A binder at this site on the DUF2442 domain-containing protein from Cyanobacteriota faces a mixed surface. It has to cover exposed leucine, methionine and proline side chains while accommodating nearby aspartates and glutamates, whose charges are costly to bury without a partner.

Target sequence: MKPERIVSAKAIDDNTLIVKFANLAIKKYNISKLLENPMFAMLSNPGFFRNFKIEPGGYALVWNEDIDISEYELWQNGVSCTDEEIEEYIESIHHSFGGEHDRARII

Starting antibody Fv: VH: EVQLLESGPELVRLGASVKVSCKASGYTSIYEASYWVKQSHGKSLEWIGYILTYIDKISYNQKFKGKATLTVDKSSSTAFMHLNSLTSEDSAVYYCARIIQPEDNHSFQAYWGQGTSVTVSS VL: DIVMTQAAPSVPVTPGESVSISCRSSKSLVGYSGRNSLYWFLQRPGQSPQLLIYRVSTRASGVPDRFSGSGSGTAFTLRISKVEAEDVGVYYCMQSGEIPYTFGGGTKLDVK

The predicted pose of the binder on its target:
Amino acid sequence: MKPERIVSAKAIDDNTLIVKFANLAIKKYNISKLLENPMFAMLSNPGFFRNFKIEPGGYALVWNEDIDISEYELWQNGVSCTDEEIEEYIESIHHSFGGEHDRARII
Amino acid sequence: EVQLLESGPELVRLGASVKVSCKASGYTSIYEASYWVKQSHGKSLEWIGYILTYIDKISYNQKFKGKATLTVDKSSSTAFMHLNSLTSEDSAVYYCARIIQPEDNHSFQAYWGQGTSVTVSS
Amino acid sequence: DIVMTQAAPSVPVTPGESVSISCRSSKSLVGYSGRNSLYWFLQRPGQSPQLLIYRVSTRASGVPDRFSGSGSGTAFTLRISKVEAEDVGVYYCMQSGEIPYTFGGGTKLDVK
Repeated sequence: MKPERIVSAKAIDDNTLIVKFANLAIKKYNISKLLENPMFAMLSNPGFFRNFKIEPGGYALVWNEDIDISEYELWQNGVSCTDEEIEEYIESIHHSFGGEHDRARII
Repeated sequence: EVQLLESGPELVRLGASVKVSCKASGYTSIYEASYWVKQSHGKSLEWIGYILTYIDKISYNQKFKGKATLTVDKSSSTAFMHLNSLTSEDSAVYYCARIIQPEDNHSFQAYWGQGTSVTVSS
Repeated sequence: DIVMTQAAPSVPVTPGESVSISCRSSKSLVGYSGRNSLYWFLQRPGQSPQLLIYRVSTRASGVPDRFSGSGSGTAFTLRISKVEAEDVGVYYCMQSGEIPYTFGGGTKLDVK
């Protein structure tokens, strides 16, 4: 199965991303297991973790030249959100104008 | 200058224990993994385990569980490896290593100690 | 455990020649970012290992550009162009995709 492209993403706490894909699916992804790989150690800093961007075309979330998470990983190992989590995410993007930690806009 | 200094060579008796130390200096990053590697004479490298200081996690290669115990003293930047119940198969050079991500977003760095020779005699 | 295999235990080489060292993994190393968690180390005679390449192809600081890495999935290659006498030693691949981290058996580069 081909991974879906990333449309938007937000850190919802110090170790969890919520991600919207091109097919309108919304998944959450916890980075705790990723932190067991030392290449991702800086994601343990909450400020650094929140400071990412979506690669053009939606292929990854990128923190720097060495640290990114692919759309495949987010799709494959992300988990379904509750209705409450989805509603909270939608509300956060309506309130997140002009320089919030969320670097993506929902269409 | 980054430096990892291991404790010196050890000649120990069968059944004894040894504690190898690895003191780091020359950097202050908290984004590091401290790991230990065994190299038996003329053989490849074996990963013993690591301590991830940024999440306080210790993990071992199953092969070394019960043989090796890893600890760290963050205040002195010193990692320790304790080997118990020594046999001739434990005779090897033991390396400490650190994988560090510099806080200024430079390339990942890996540093190795000089190695600690442990010789188990009968 | 992921088994790392370096099929050639030794490779003789003349200074100025190019050489490739192969490494295979028993399981795909495609990791969390779609990148492979594959390292290359050099251990010169009587010395500690030193990092040459991380993430398959990224040279560590201070490593000359005659060293290059390539590959993906289960097959990886270290290429050394224009070998110098100081390149003598044993080259190890290592995976860090899952615990325990594992090394290849090493390939000795015997520079004549």

Nothing here is measured at the bench: both the structures and the effects on binding are computed. Binder residues are marked HC (heavy chain) or LC (light chain), and unmarked residues belong to the target. Numbering is sequential along each chain. Each trial modifies the parent sequence, meaning the best design so far.

## Trial 1

HC tyrosine 54 to leucine is paired with LC tyrosine 32 to histidine. HC Tyr54 rests against Leu35 and Ala41 and hydrogen-bonds to the Leu35 backbone, while LC Tyr32 contacts Leu34 and Glu73. The predicted verdict on the pair is greatly reduced binding. No reliable pose emerges, perhaps because two separate patches lose a large ring at once.

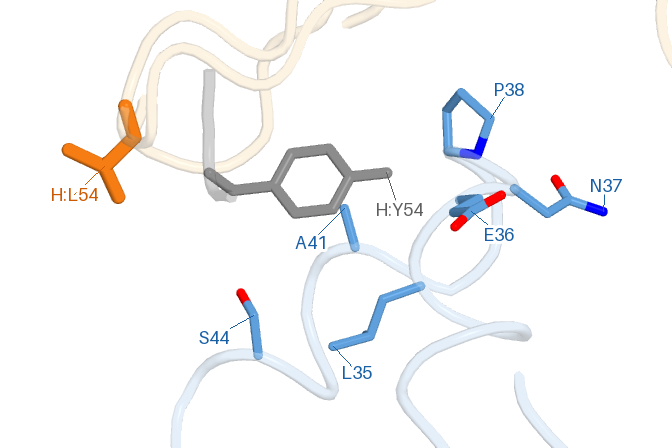
HC tyrosine 54 to leucine, overlaid on the earlier pose near Leu35 and Ala41, with the old side chain gray, the new one orange and target residues blue. Dashes in these pictures mark polar contacts in a single prediction; a bond that most other predictions lack is treated as absent in the text.

## Trial 2

LC tyrosine 32 to leucine comes with LC arginine 35 to serine. The tyrosine meets Leu34 and Glu73, and the arginine bonds to the Glu65 backbone and forms a salt bridge with Asp68. Relative to the parent sequence, this is expected to be detrimental to binding. The pose changes and neither new residue holds a contact, suggesting that the loop has too few anchors left.

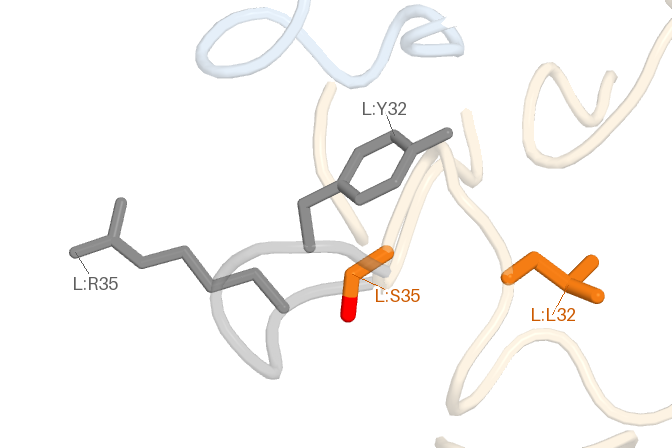
LC tyrosine 32 to leucine and LC arginine 35 to serine, with the old binder overlaid on the new pose.

## Trial 3

HC histidine 106 to glycine and LC glycine 34 to threonine alter residues that only graze Asp66 and Ser70, respectively. The mutations boost predicted affinity, and both enter the parent sequence.

LC Thr34 lies against Asp68 and Ser70, hydrogen-bonding to Asp68 through backbone and side chain. LC Ser33 also bonds to Asp68, LC Tyr32 pairs backbones with Ser70, and LC Val30 reaches Tyr72, although LC Arg35 loses its salt bridge. This network plausibly explains the gain, but HC Gly106 may contribute despite its marginal contact.

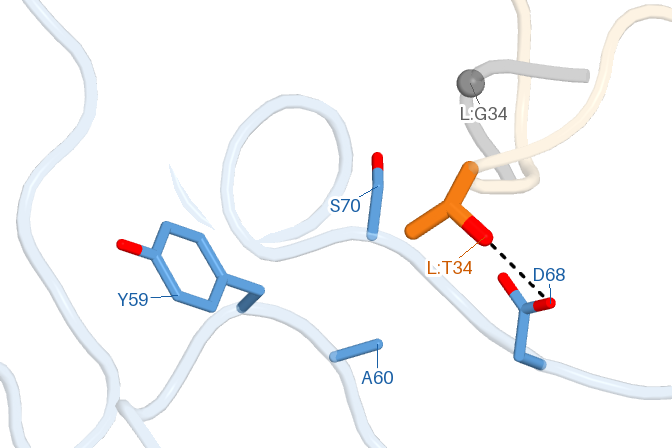
LC glycine 34 to threonine beside Asp68 and Ser70.

## Trial 4

LC tyrosine 54 to asparagine accompanies LC tyrosine 101 to aspartate. The first tyrosine, a framework residue, contacts Met39 and hydrogen-bonds to Asp66. The second skims Glu36, Asn37 and Pro38. The computed verdict is much weaker binding. The asparagine hardly reaches Met39 or Asp66 and the aspartate makes no lasting contact, so both are probably too short.

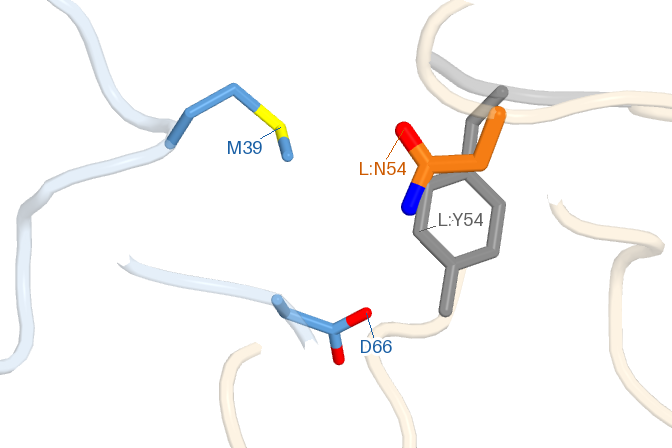
LC tyrosine 54 to asparagine beside Met39 and Asp66.

## Trial 5

The mutations are HC tyrosine 31 to arginine and LC serine 33 to arginine. The tyrosine covers Ala41, Met42 and Asn45, bonding to the last, and the serine bonds to Asp68. The pair is predicted to be highly detrimental to binding. HC Arg31 keeps those neighbors but bonds to Ser44, while LC Arg33 lies against Lys33. Trading a hydrogen bond for a like-charged neighbor may be part of the cost.

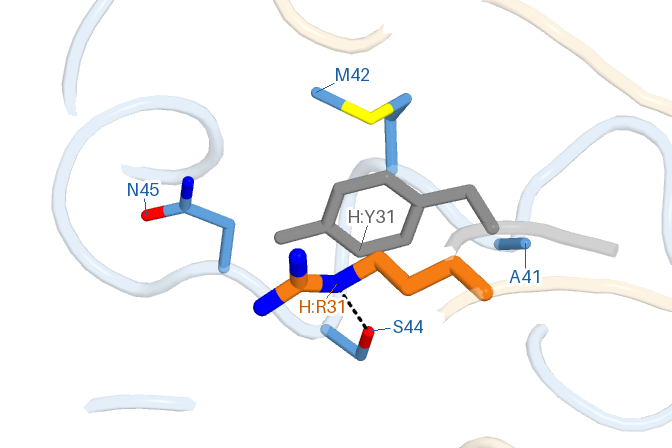
HC tyrosine 31 to arginine among Ala41, Met42, Ser44 and Asn45.

## Trial 6

LC serine 33 to threonine and LC tyrosine 54 to lysine replace a partner of Asp68 and the ring over Met39 and Asp66. The mutations compromise modelled affinity. The lysine forms salt bridges with Glu65 and Asp66 but leaves Met39, and the threonine shifts to Leu34 and Glu73. The added charge pairs apparently cannot offset the lost packing and Asp68 bond.

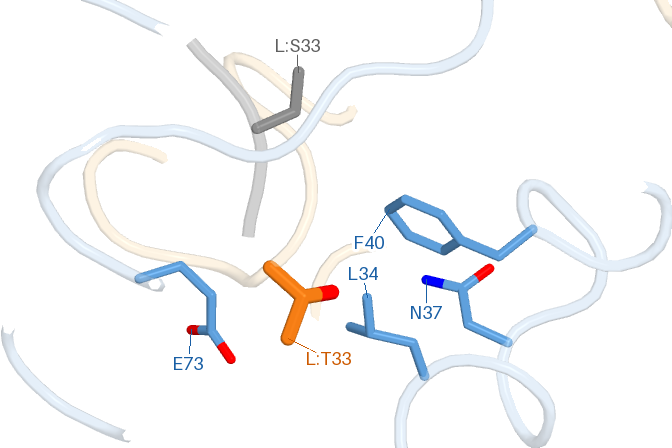
LC serine 33 to threonine near Leu34 and Glu73, with the old binder overlaid on the new pose.

## Trial 7

LC threonine 34 to glycine is combined with LC arginine 55 to glycine. The threonine engages Asp68 and Ser70, and the arginine touches Met39 and bonds to the Asp66 backbone. The predicted verdict is sharply reduced binding. The binder sits differently and neither glycine keeps a contact, probably reflecting lost side chains and looser loops.

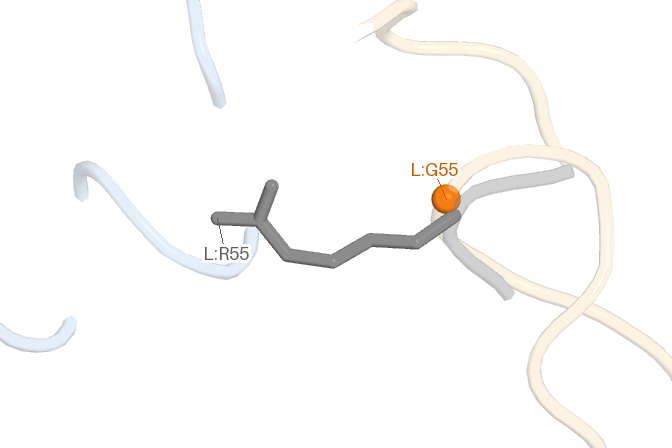
LC arginine 55 to glycine, with the old binder overlaid on the new pose.

## Trial 8

HC leucine 52 to methionine joins HC tyrosine 54 to methionine. The leucine rests on Glu36 and Pro38, the tyrosine on Leu35 and Ala41. The change is expected to be very harmful to binding. The binder cannot be placed with confidence. Flexible methionines may fit this patch poorly, and they lack the hydroxyl that bonds to Leu35.

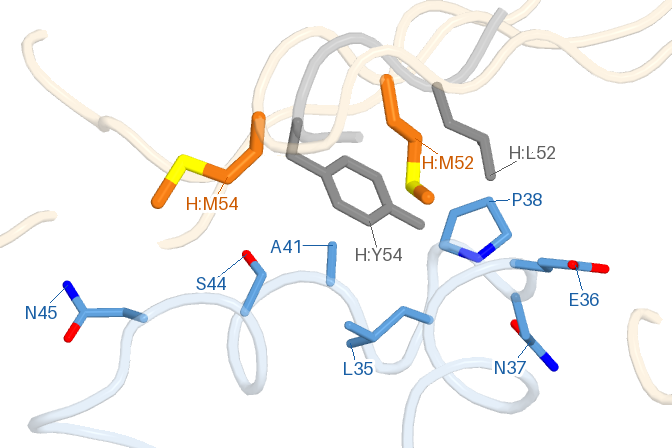
HC leucine 52 to methionine and HC tyrosine 54 to methionine near Leu35, Glu36, Pro38 and Ala41.

## Trial 9

HC tyrosine 31 to tryptophan comes with LC tyrosine 32 to glutamate. The HC ring covers Ala41, Met42 and Asn45, and the LC ring meets Leu34, Phe40 and Glu73. The mutations severely compromise predicted affinity. There is no dependable pose to explain why, though glutamate could repel Glu73 and tryptophan could be too bulky.

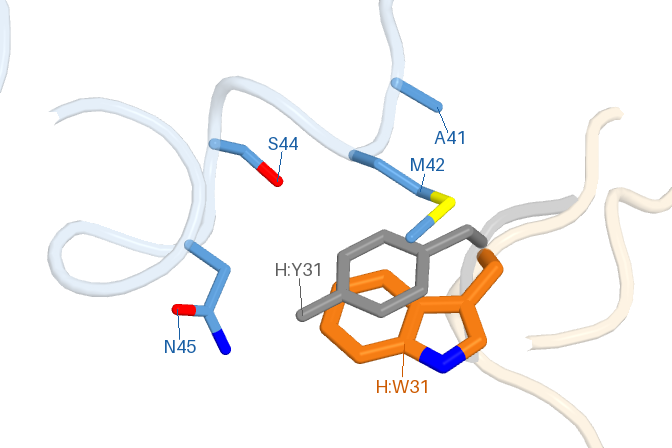
HC tyrosine 31 to tryptophan, overlaid on the earlier pose near Ala41, Met42 and Asn45.

## Trial 10

LC tyrosine 32 to leucine is now paired with LC serine 37 to leucine. The tyrosine contacts Leu34, Phe40 and Glu73, while the serine just brushes Asn37. The computed verdict is improved binding, and both mutations join the parent sequence.

LC Leu32 retains the ring's partners, it and LC Gly31 add backbone bonds to Ser70, and LC Leu37 reaches Met39. Extra hydrophobic burial may help. LC Leu32 holds no contact in trial 2, so its fit seems to depend on the surrounding loop.

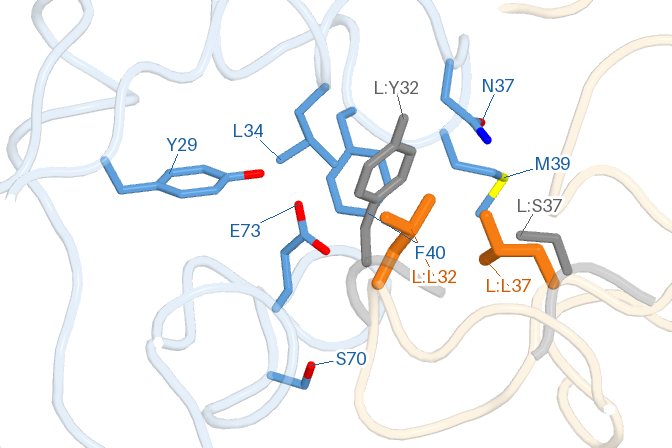
LC tyrosine 32 to leucine and LC serine 37 to leucine near Leu34, Met39, Phe40, Ser70 and Glu73.

## Trial 11

HC leucine 52 to tyrosine accompanies HC proline 102 to aspartate. The leucine sits against Glu36 and Pro38, and the proline grazes Met42. Relative to the parent sequence, this is predicted to be strongly detrimental to binding. No trustworthy pose results. Crowding by the ring or loss of proline's rigidity could be responsible.

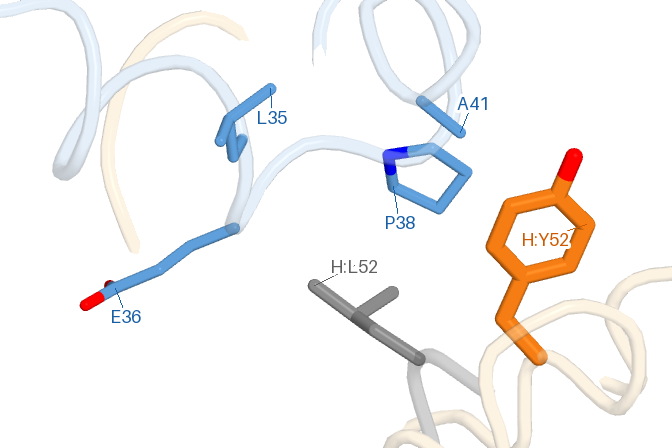
HC leucine 52 to tyrosine near Glu36 and Pro38.

## Trial 12

HC tyrosine 54 to leucine and HC glycine 106 to arginine replace the ring on Leu35 and Ala41 and a glancing contact with Asp66. The mutations cut modelled affinity steeply and leave the pose uncertain. The mutation shared with trial 1 casts suspicion on HC Leu54, although neither trial isolates it.

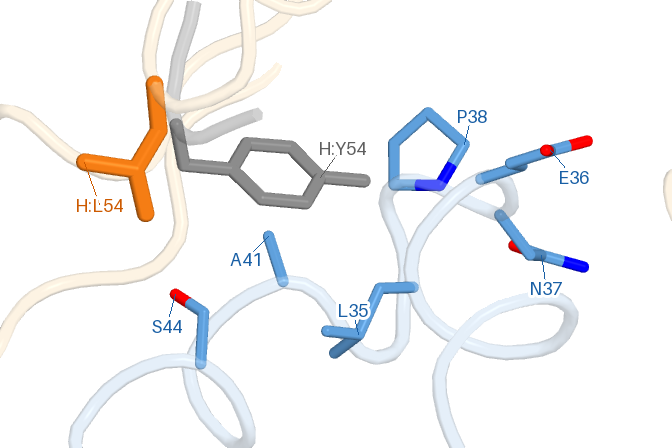
HC tyrosine 54 to leucine near Leu35, Pro38 and Ala41.

## Trial 13

HC tyrosine 54 to histidine is combined with HC phenylalanine 108 to histidine. The tyrosine bonds to the Leu35 backbone, and the phenylalanine covers Met39 while its backbone bonds to Asp66. The predicted verdict is far weaker binding. No convincing complex forms, possibly because smaller, more polar rings suit these hydrophobic patches poorly.

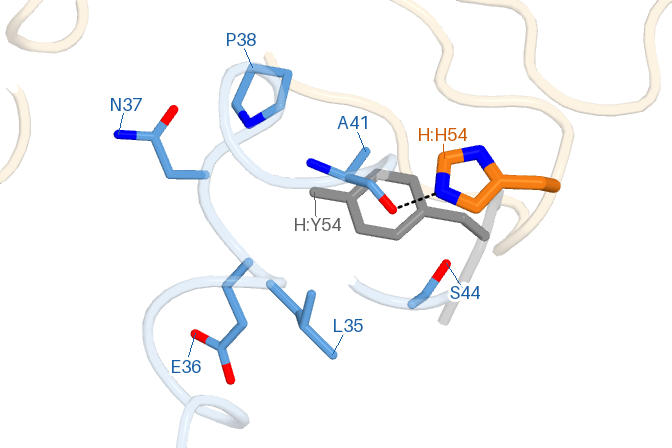
HC tyrosine 54 to histidine near Leu35 and Ala41.

## Trial 14

HC glutamine 101 to leucine comes with LC threonine 34 to alanine. The glutamine hydrogen-bonds to the backbones of Met39, Ala41 and Met42, and the threonine to Asp68. The pair is expected to be highly detrimental to binding. Both replacements make only faint contact, so the missing hydrogen bonds are the likely cause.

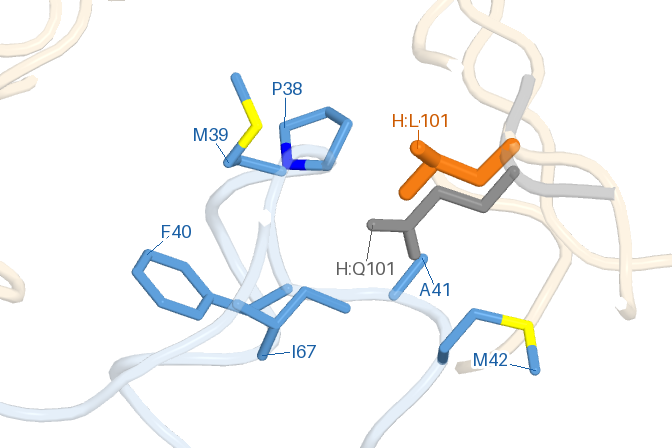
HC glutamine 101 to leucine near Met39, Ala41 and Met42.

## The resulting design

The best design comes from trial 10 and is predicted to bind far better than the start. It carries HC histidine 106 to glycine, LC tyrosine 32 to leucine, LC glycine 34 to threonine and LC serine 37 to leucine.

Final sequence: VH: EVQLLESGPELVRLGASVKVSCKASGYTSIYEASYWVKQSHGKSLEWIGYILTYIDKISYNQKFKGKATLTVDKSSSTAFMHLNSLTSEDSAVYYCARIIQPEDNGSFQAYWGQGTSVTVSS VL: DIVMTQAAPSVPVTPGESVSISCRSSKSLVGLSTRNLLYWFLQRPGQSPQLLIYRVSTRASGVPDRFSGSGSGTAFTLRISKVEAEDVGVYYCMQSGEIPYTFGGGTKLDVK

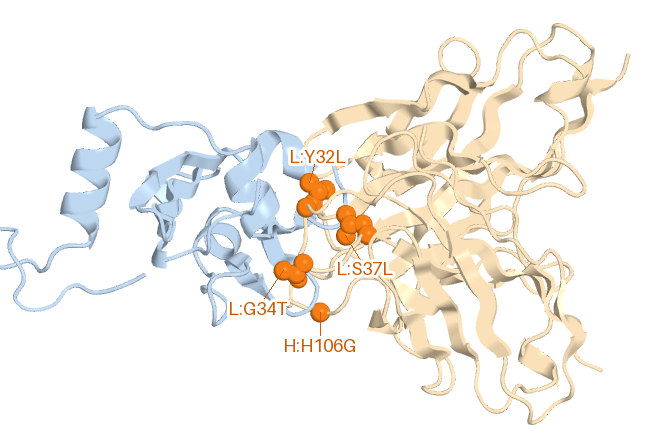
The final complex, with the target pale blue, the binder pale orange and side chains that differ from the start as orange spheres.

The predictions favor close hydrophobic cover from Leu34 to Met42. That means tyrosines at HC 31 and HC 54, leucines at HC 52 and LC 32, and HC Phe108, LC Leu37, LC Tyr54 and LC Arg55 around Met39. They also favor neutral hydrogen-bonding side chains, with HC Gln101 facing the target backbone and LC Ser33 and LC Thr34 facing Asp68.

Because the mutations come in pairs, preferences at single positions remain inferences. The predictions argue against replacing HC Tyr54, shrinking the side chains around Met39, removing those hydrogen-bonding groups, or adding positive charge simply because the site is acidic.